# A nanobody against an excisionase-family protein, mutation by mutation

The target is a DNA-binding domain protein of the excisionase family from Rhodothermus marinus, and the binder is a nanobody. All structures and binding effects here, however plausible, are computed rather than measured.

Target sequence: MLKAEKEQRLDPLLLTPREVCALLRIGRTTLWELRRRGLLRAVYVGRSPRFRREDVEQLVERLAVKSPIE

Starting design: EVQLVESGGGLVQTGDSLRLSCAASGSSDPFLYMAWFRQAPGKQRELVARVFSDSGNAYADFAKVRFTISRDTAKQTVYLQMSSLRPEDTAVYYCAVLVRLRFYWGQGTQVTVSS

Predicted complex (target, then binder):
Amino acid sequence: MLKAEKEQRLDPLLLTPREVCALLRIGRTTLWELRRRGLLRAVYVGRSPRFRREDVEQLVERLAVKSPIE
Amino acid sequence: EVQLVESGGGLVQTGDSLRLSCAASGSSDPFLYMAWFRQAPGKQRELVARVFSDSGNAYADFAKVRFTISRDTAKQTVYLQMSSLRPEDTAVYYCAVLVRLRFYWGQGTQVTVSS
Repeated sequence: MLKAEKEQRLDPLLLTPREVCALLRIGRTTLWELRRRGLLRAVYVGRSPRFRREDVEQLVERLAVKSPIE
Repeated sequence: EVQLVESGGGLVQTGDSLRLSCAASGSSDPFLYMAWFRQAPGKQRELVARVFSDSGNAYADFAKVRFTISRDTAKQTVYLQMSSLRPEDTAVYYCAVLVRLRFYWGQGTQVTVSS
């Protein structure tokens, strides 16, 4: 049971490339590199790539774990 | 340059509360991701809680009931209210921000919970 109610979130399960870029504050080139390296995978709606929110958040957490602290 | 300053740690007893603060500076844009992590001796660093721009707050399972993360965006400061502390919460707590896929960390603040 989620206490962070759906009404206060704008969290679609699938994100467009533009939405991913906005969320991570990266450009399209950086998103392309993440895809090319297999660090973030697209799912397709027809020919349009989409990204699972869960996968984007896992990428962020993986970056945090691998980042050296001072 | 991004700079993070944590405060609020200390030695407390089981059942006590603490409020951690982390002030972030060095960016003219708001930090979209701010988080608390912790690391106990000999263990890997683990997420405690985070705020992420438009998705609200998320918590590790051990923190969901007892801890609350909040953010004052105007001050670029993130807080962690910890209650009902237990000895297993003993760790160095680190504040983190994400900027352009790179994490920046504070120096850490020690929280020690005695029996």

Residues are numbered sequentially along each chain, without an antibody scheme. The nanobody lies along the target helix carrying Val60, Leu63 and Ala64, touching it through Tyr33, Phe52, Leu98 and Phe103. Its three binding loops spread outward: Pro30 and Leu32 of CDR1 meet target Arg25, Arg50 and Ser55 of CDR2 pair with target Glu57 and Arg53 respectively, and Leu101 of CDR3 nestles among target Leu24, Ile26, Leu34 and Leu63. Framework residues Arg45, Tyr94 and Trp105 hold the target's tail around Ile69.

Each trial mutates the best design so far, called the parent sequence. Mutated residues always belong to the binder.

## Trial 1: Position 54

With glycine in place of Asp54, the variant is expected to bind about as well as the parent sequence. This CDR2 aspartate only grazes target Asp11, Leu23 and Arg53, and glycine still brushes Arg53, so there seems little to lose. The parent sequence stays.

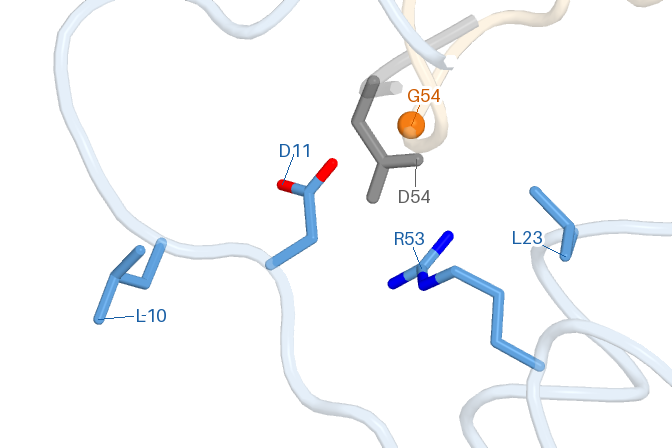
Glycine in place of Asp54 near target Asp11, Leu23 and Arg53, with the old side chain gray, the new residue orange and target residues blue. Here and below, any dashes link polar atoms that lie close in one sampled model; the text counts only contacts that most of the models share.

## Trial 2: Position 32

Here is the prediction for phenylalanine in place of Leu32: binding stays about the same. The CDR1 side chain moves from target Arg25 to Leu23 and Leu24, suitably greasy partners for a ring. However, binder Phe52 loses target Leu23, among other shifts, so gains and losses may cancel. The mutation is not kept.

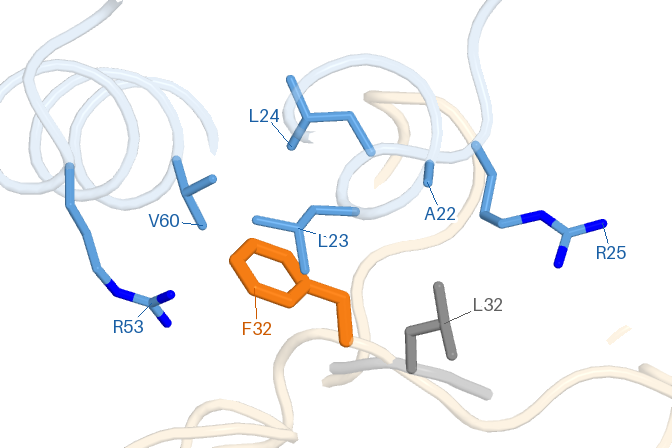
Phenylalanine in place of Leu32, with target Leu23, Leu24 and Arg25.

## Trial 3: Positions 54, 55 and 101

Introduced together, glutamate in place of Asp54, tyrosine in place of Ser55 and phenylalanine in place of Leu101 impair predicted binding. No reliable pose emerges. The rings replace a serine that hydrogen-bonds to target Arg53 and a well-surrounded leucine, so crowding is plausible, but no single mutation can be blamed.

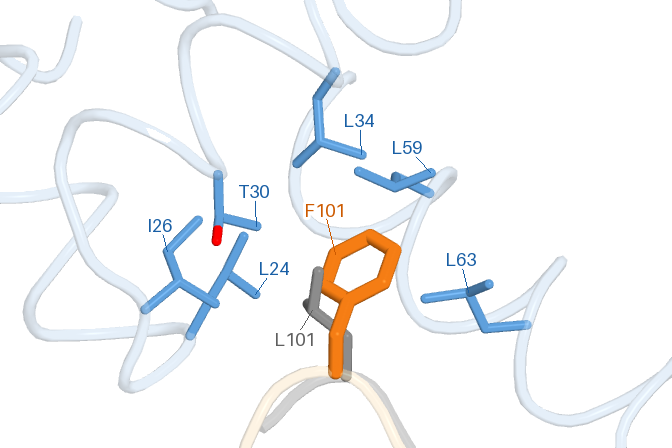
Phenylalanine in place of Leu101, with target Leu24, Ile26, Leu34 and Leu63.

## Trial 4: Positions 29, 55 and 101

By the model's reckoning, leucine in place of Asp29, tyrosine in place of Ser55 and phenylalanine in place of Leu101 make a weaker binder than the parent sequence. Asp29 only skims target Arg25, and the variant's placement is again uncertain. Suspicion falls on the two rings shared with trial 3, though neither is isolated.

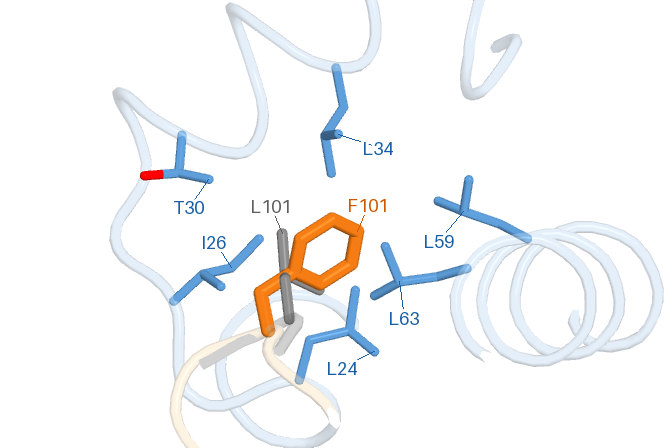
Phenylalanine in place of Leu101 beside target Ile26, Thr30, Leu34 and Leu59.

## Trial 5: Positions 32, 54 and 101

Set against the parent sequence, a variant with methionine in place of Leu32, tyrosine in place of Asp54 and phenylalanine in place of Leu101 is predicted to bind more weakly. Met32 trades target Arg25 for Leu23, Tyr54 leans on target Leu23 and Arg53, and Phe101 keeps the leucine's partners. Binder Ser55 loses its hydrogen bond to target Arg53, but contacts also form elsewhere, leaving the decline without a clear explanation.

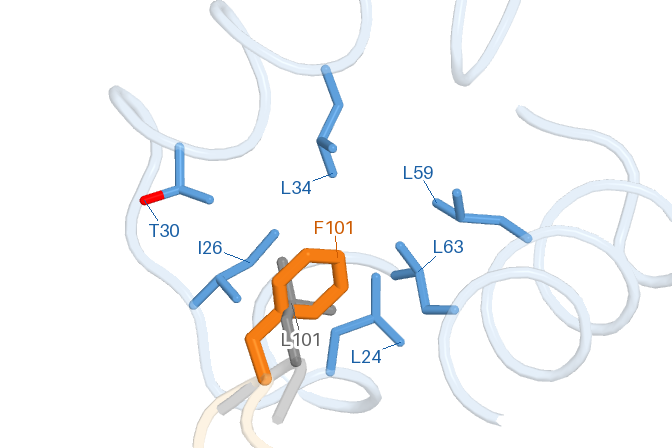
Phenylalanine in place of Leu101 among target Leu24, Ile26, Leu34 and Leu63.

## Trial 6: Positions 29, 30 and 103

The model estimates that tryptophan in place of Asp29, glutamine in place of Pro30 and leucine in place of Phe103 together diminish binding. The complex cannot be placed with confidence. In the parent sequence, Pro30 holds target Arg25 and Phe103 covers target Val60, Leu63 and Ala64, so separate parts of the interface may be disturbed at once.

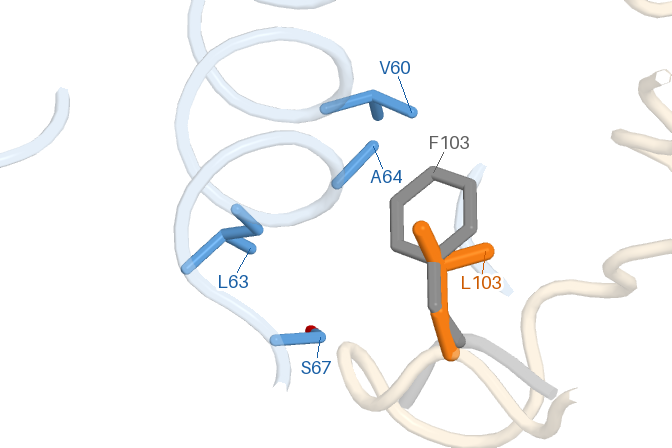
Leucine in place of Phe103, with target Val60, Leu63 and Ala64.

## Trial 7: Positions 29, 32 and 53

With glutamate in place of Asp29, phenylalanine in place of Leu32 and leucine in place of Ser53, the variant is predicted to bind more tightly than the parent sequence. Glu29 turns a glancing contact with target Arg25 into a backbone hydrogen bond. Phe32 leaves that arginine for a hydrophobic patch of target Leu23, Leu24, Val56 and Val60. Leu53 makes a backbone hydrogen bond to target Arg53, where serine had no steady partner.

Nearby, binder Ser27 gains a hydrogen bond to target Arg25, and binder Arg50 switches its salt bridge from target Glu57 to Glu61. Phe32 alone made little difference in trial 2, so credit belongs to the combination. All three mutations enter the parent sequence.

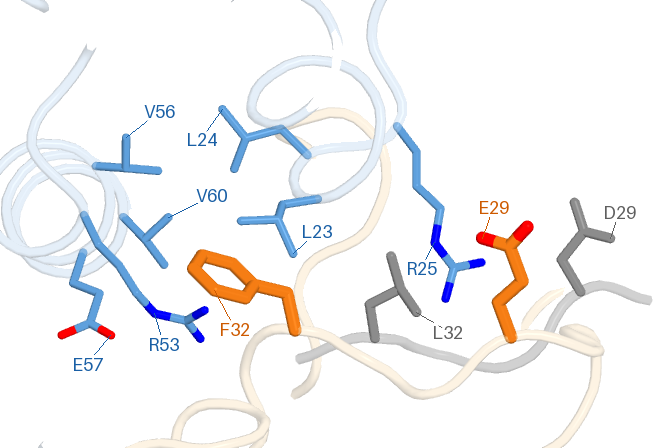
Phenylalanine in place of Leu32 and glutamate in place of Asp29, with target Leu23, Leu24, Arg25, Val56 and Val60.

## Trial 8: Positions 52, 56 and 57

For tyrosine in place of Phe52, alanine in place of Gly56 and glycine in place of Asn57, the forecast is worse binding. Tyr52 still rests on target Glu57 and Val60, and adds hydrogen bonds to Glu61 and the Glu57 backbone. Binder Ser55, however, loses the bond it now makes to target Glu57. Binder positions 56 and 57 have no steady target contact before or after, but changing them might reshape CDR2.

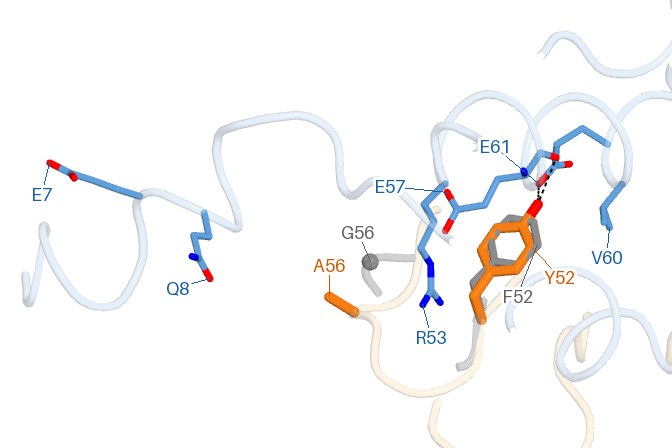
Tyrosine in place of Phe52 and alanine in place of Gly56, with target Glu57, Val60 and Glu61.

## Trial 9: Position 56

When introduced alone, proline in place of Gly56 severely impairs predicted binding. Neither residue steadily touches the target, yet binder Phe32 loses target Val56 and Val60, and binder Phe52 also loses Val60. Glycine permits backbone angles that other residues, especially proline, resist. The loop may need that freedom to position its neighbors, which would also fit trial 8.

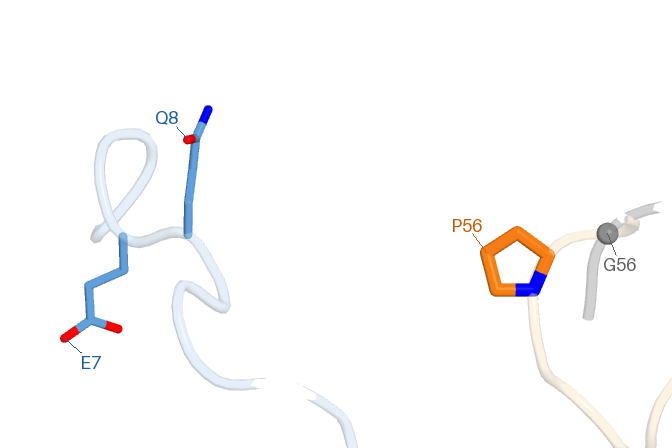
Proline in place of Gly56, with target Glu7 and Gln8.

## Trial 10: Positions 55, 56 and 103

By the model's reckoning, tryptophan in place of Ser55, leucine in place of Gly56 and leucine in place of Phe103 make a far weaker binder. There is no trustworthy pose to inspect. The serine that bonds to target Glu57 and the ring on target Leu63 and Ala64 are both replaced, and losing the glycine could contribute as well.

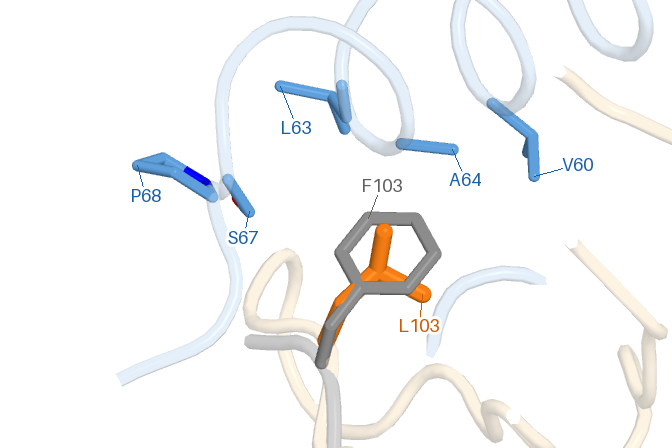
Leucine in place of Phe103, with target Leu63, Ala64 and Ser67.

## Trial 11: Position 101

Compared with the parent sequence, the variant with lysine in place of Leu101 is predicted to bind far more weakly. It yields no dependable pose. The leucine sits against target Leu24, Ile26 and Leu34, where a charged amine would probably shed water without finding a compensating partner.

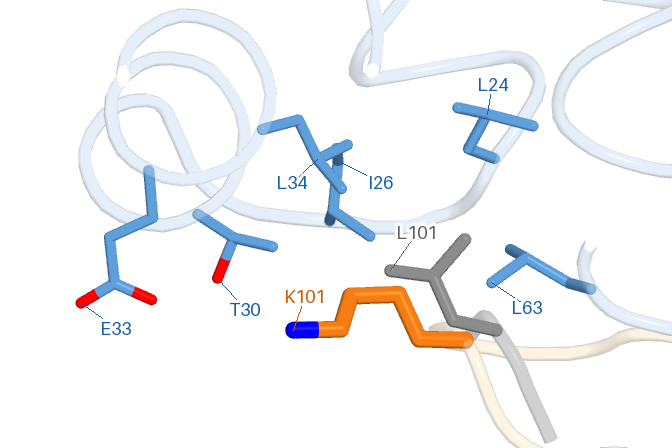
Lysine in place of Leu101, with target Leu24, Ile26 and Leu34.

## Trial 12: Position 99

The model estimates that aspartate in place of Val99 boosts binding. The CDR3 valine hardly reaches target Arg25, whereas aspartate forms a salt bridge with it. Supplying an opposite charge to an arginine already held by CDR1 is the likely benefit. Asp99 joins the parent sequence.

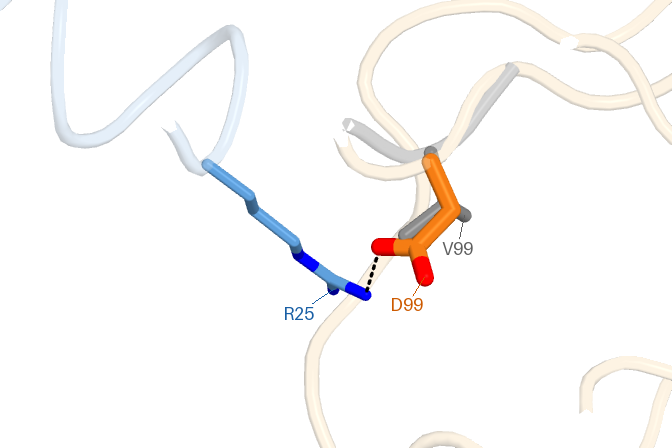
Aspartate in place of Val99 beside target Arg25.

## Trial 13: Position 100

With glycine in place of Arg100, the variant is expected to bind about as well as the parent sequence. The arginine lies against target Arg25, while glycine makes a backbone-to-backbone hydrogen bond with target Leu24. A contact between like charges may be worth little, and backbone bonding needs no side chain. Arg100 stays.

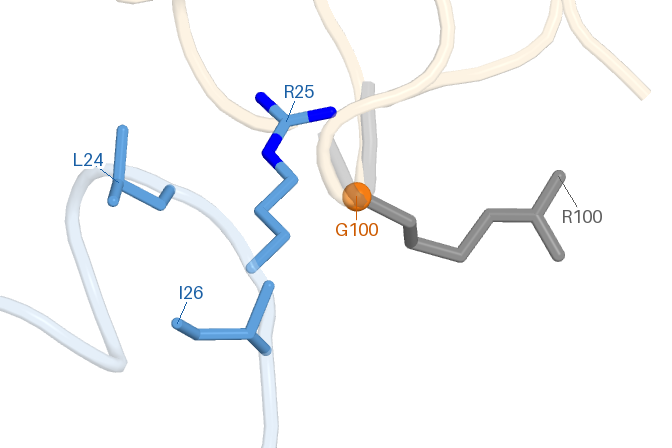
Glycine in place of Arg100, with target Leu24, Arg25 and Ile26.

## Trial 14: Position 50

Here is the prediction for proline in place of Arg50: binding is far worse. The salt bridge to target Glu61 shrinks to a faint touch, and binder Ser55 and Trp105 lose their hydrogen bonds to target Glu57 and Ser67. Proline removes the charge and may also distort the strand leading into CDR2.

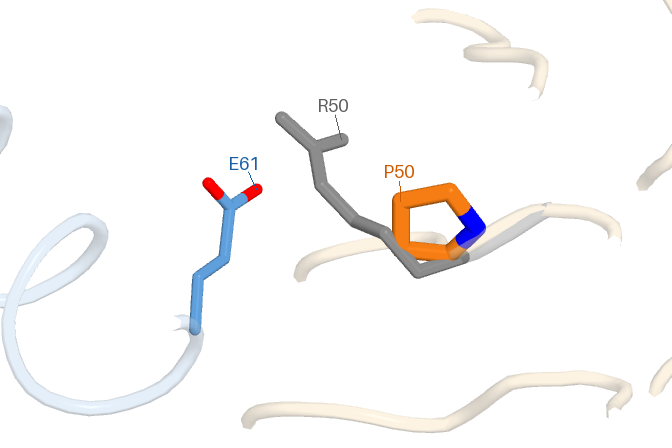
Proline in place of Arg50 near target Glu61.

## Trial 15: Positions 32, 33 and 101

Introduced together, tyrosine in place of Phe32, histidine in place of Tyr33 and phenylalanine in place of Leu101 greatly impair predicted binding. Tyr32 loses target Val56, His33 loses target Ala64, and binder Leu53 gives up its bond to target Arg53. Phe101 adds contact with target Leu59 and a backbone bond to Leu24, without rescuing the variant. More polar rings may suit the hydrophobic helix face poorly, though the effects cannot be separated.

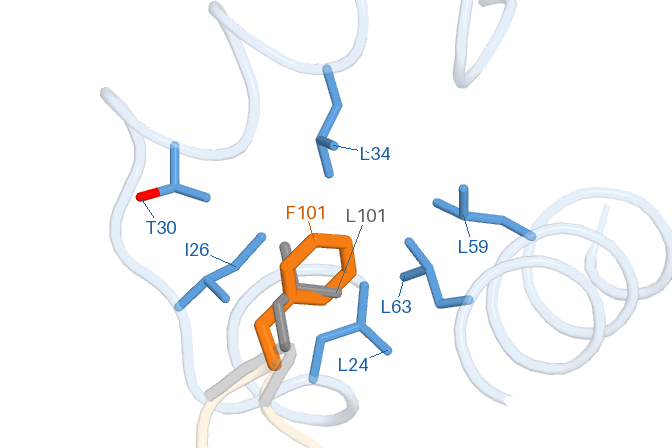
Phenylalanine in place of Leu101, with target Leu24, Ile26, Leu34, Leu59 and Leu63.

## Trial 16: Position 103

By the model's reckoning, isoleucine in place of Phe103 makes a stronger binder than the parent sequence. This CDR3 residue keeps target Leu63, Ala64 and Ser67 while releasing Val60, so the contacts alone do not explain the gain. Perhaps a compact, beta-branched side chain fits the helix more comfortably. Ile103 is carried forward.

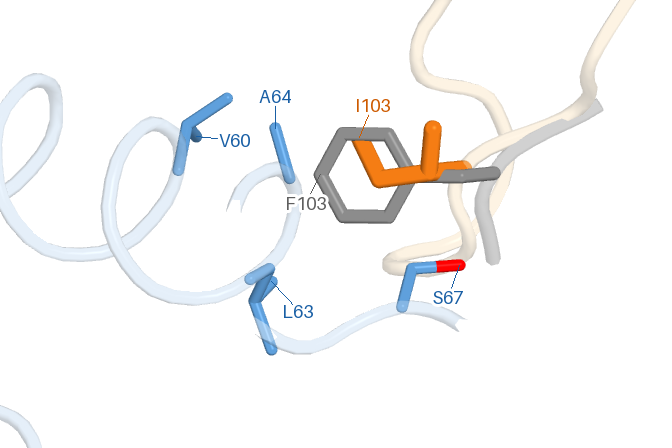
Isoleucine in place of Phe103, with target Val60, Leu63, Ala64 and Ser67.

## Trial 17: Position 50

Set against the parent sequence, the variant with leucine in place of Arg50 is predicted to bind far more weakly. Leucine cannot form the salt bridge to target Glu61, and no convincing pose results. Since leucine lacks proline's backbone constraints, the missing charge is the simplest explanation for both this trial and trial 14.

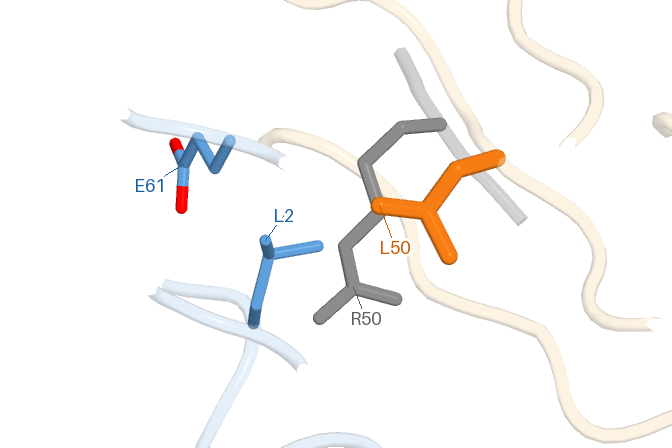
Leucine in place of Arg50, with target Leu2 and Glu61.

## Trial 18: Positions 29, 98 and 103

The model estimates that tryptophan in place of Glu29, methionine in place of Leu98 and asparagine in place of Ile103 together sharply diminish binding. Trp29 has no steady contact, and target Arg25 loses its hydrogen bonds with binder positions 27, 29 and 30. Met98 spreads from target Val60 onto Leu63 and Ala64, while Asn103 trades packing on target Leu63 and Ser67 for a bond to the Leu63 backbone. Both the loosened CDR1 and a polar group on a greasy surface could be costly.

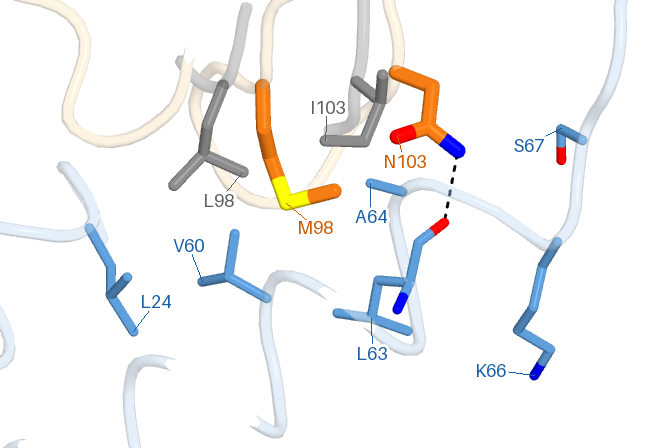
Asparagine in place of Ile103 and methionine in place of Leu98, with target Val60, Leu63, Ala64 and Ser67.

## Trial 19: Positions 28, 54 and 98

With aspartate in place of Ser28, glycine in place of Asp54 and histidine in place of Leu98, the variant is expected to bind about as well as the parent sequence. Position 28 remains without a steady partner, and position 54 stays peripheral. His98 keeps target Val60 and adds Leu24, perhaps offsetting lost backbone bonds to target Arg25 and Leu24. These mutations are not kept.

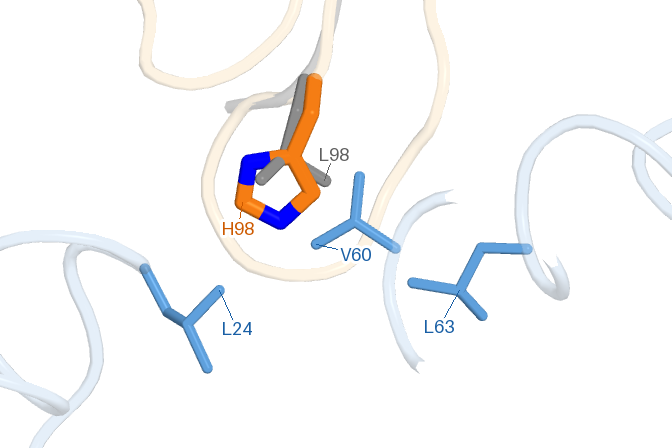
Histidine in place of Leu98, with target Leu24, Val60 and Leu63.

## What this target wants

The best design comes from trial 16 and carries Glu29, Phe32, Leu53, Asp99 and Ile103. It has a confidently modelled interface and is predicted to bind far better than the starting design.

Final design: EVQLVESGGGLVQTGDSLRLSCAASGSSEPFFYMAWFRQAPGKQRELVARVFLDSGNAYADFAKVRFTISRDTAKQTVYLQMSSLRPEDTAVYYCAVLDRLRIYWGQGTQVTVSS

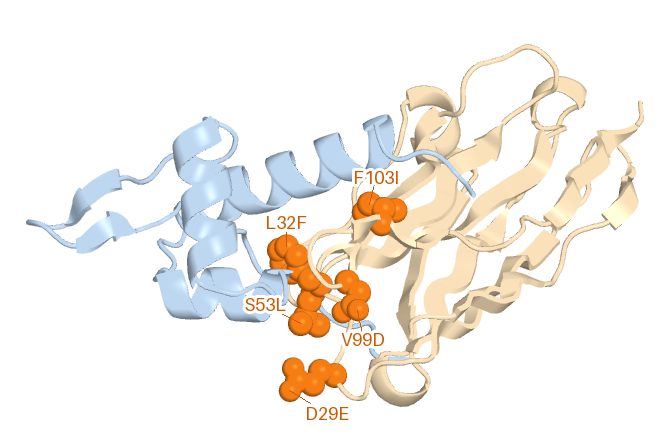
The whole final complex, with the target pale blue, the binder pale orange and side chains that differ from the start as orange spheres.

The predictions favor a hydrophobic center: binder Leu101 among target Leu24, Ile26, Leu34 and Leu63, Phe32 across target Leu23, Leu24, Val56 and Val60, and a compact Ile103 on target Leu63 and Ala64. Binder Tyr33 and Phe52 help cover the helix, while the framework contacts with the target's tail persist but are never tested by mutation.

Around that center, they favor complementary charges, with binder Arg50 facing target Glu61 and binder Asp99 facing target Arg25, which CDR1 also hydrogen-bonds. Binder positions 54 and 100 tolerate glycine.

The predictions argue most clearly against removing Arg50, putting lysine at 101 or stiffening Gly56 with proline. Large rings at 29, 55 and 101 also appear only in poorer variants, but always alongside other mutations, so that warning is less certain.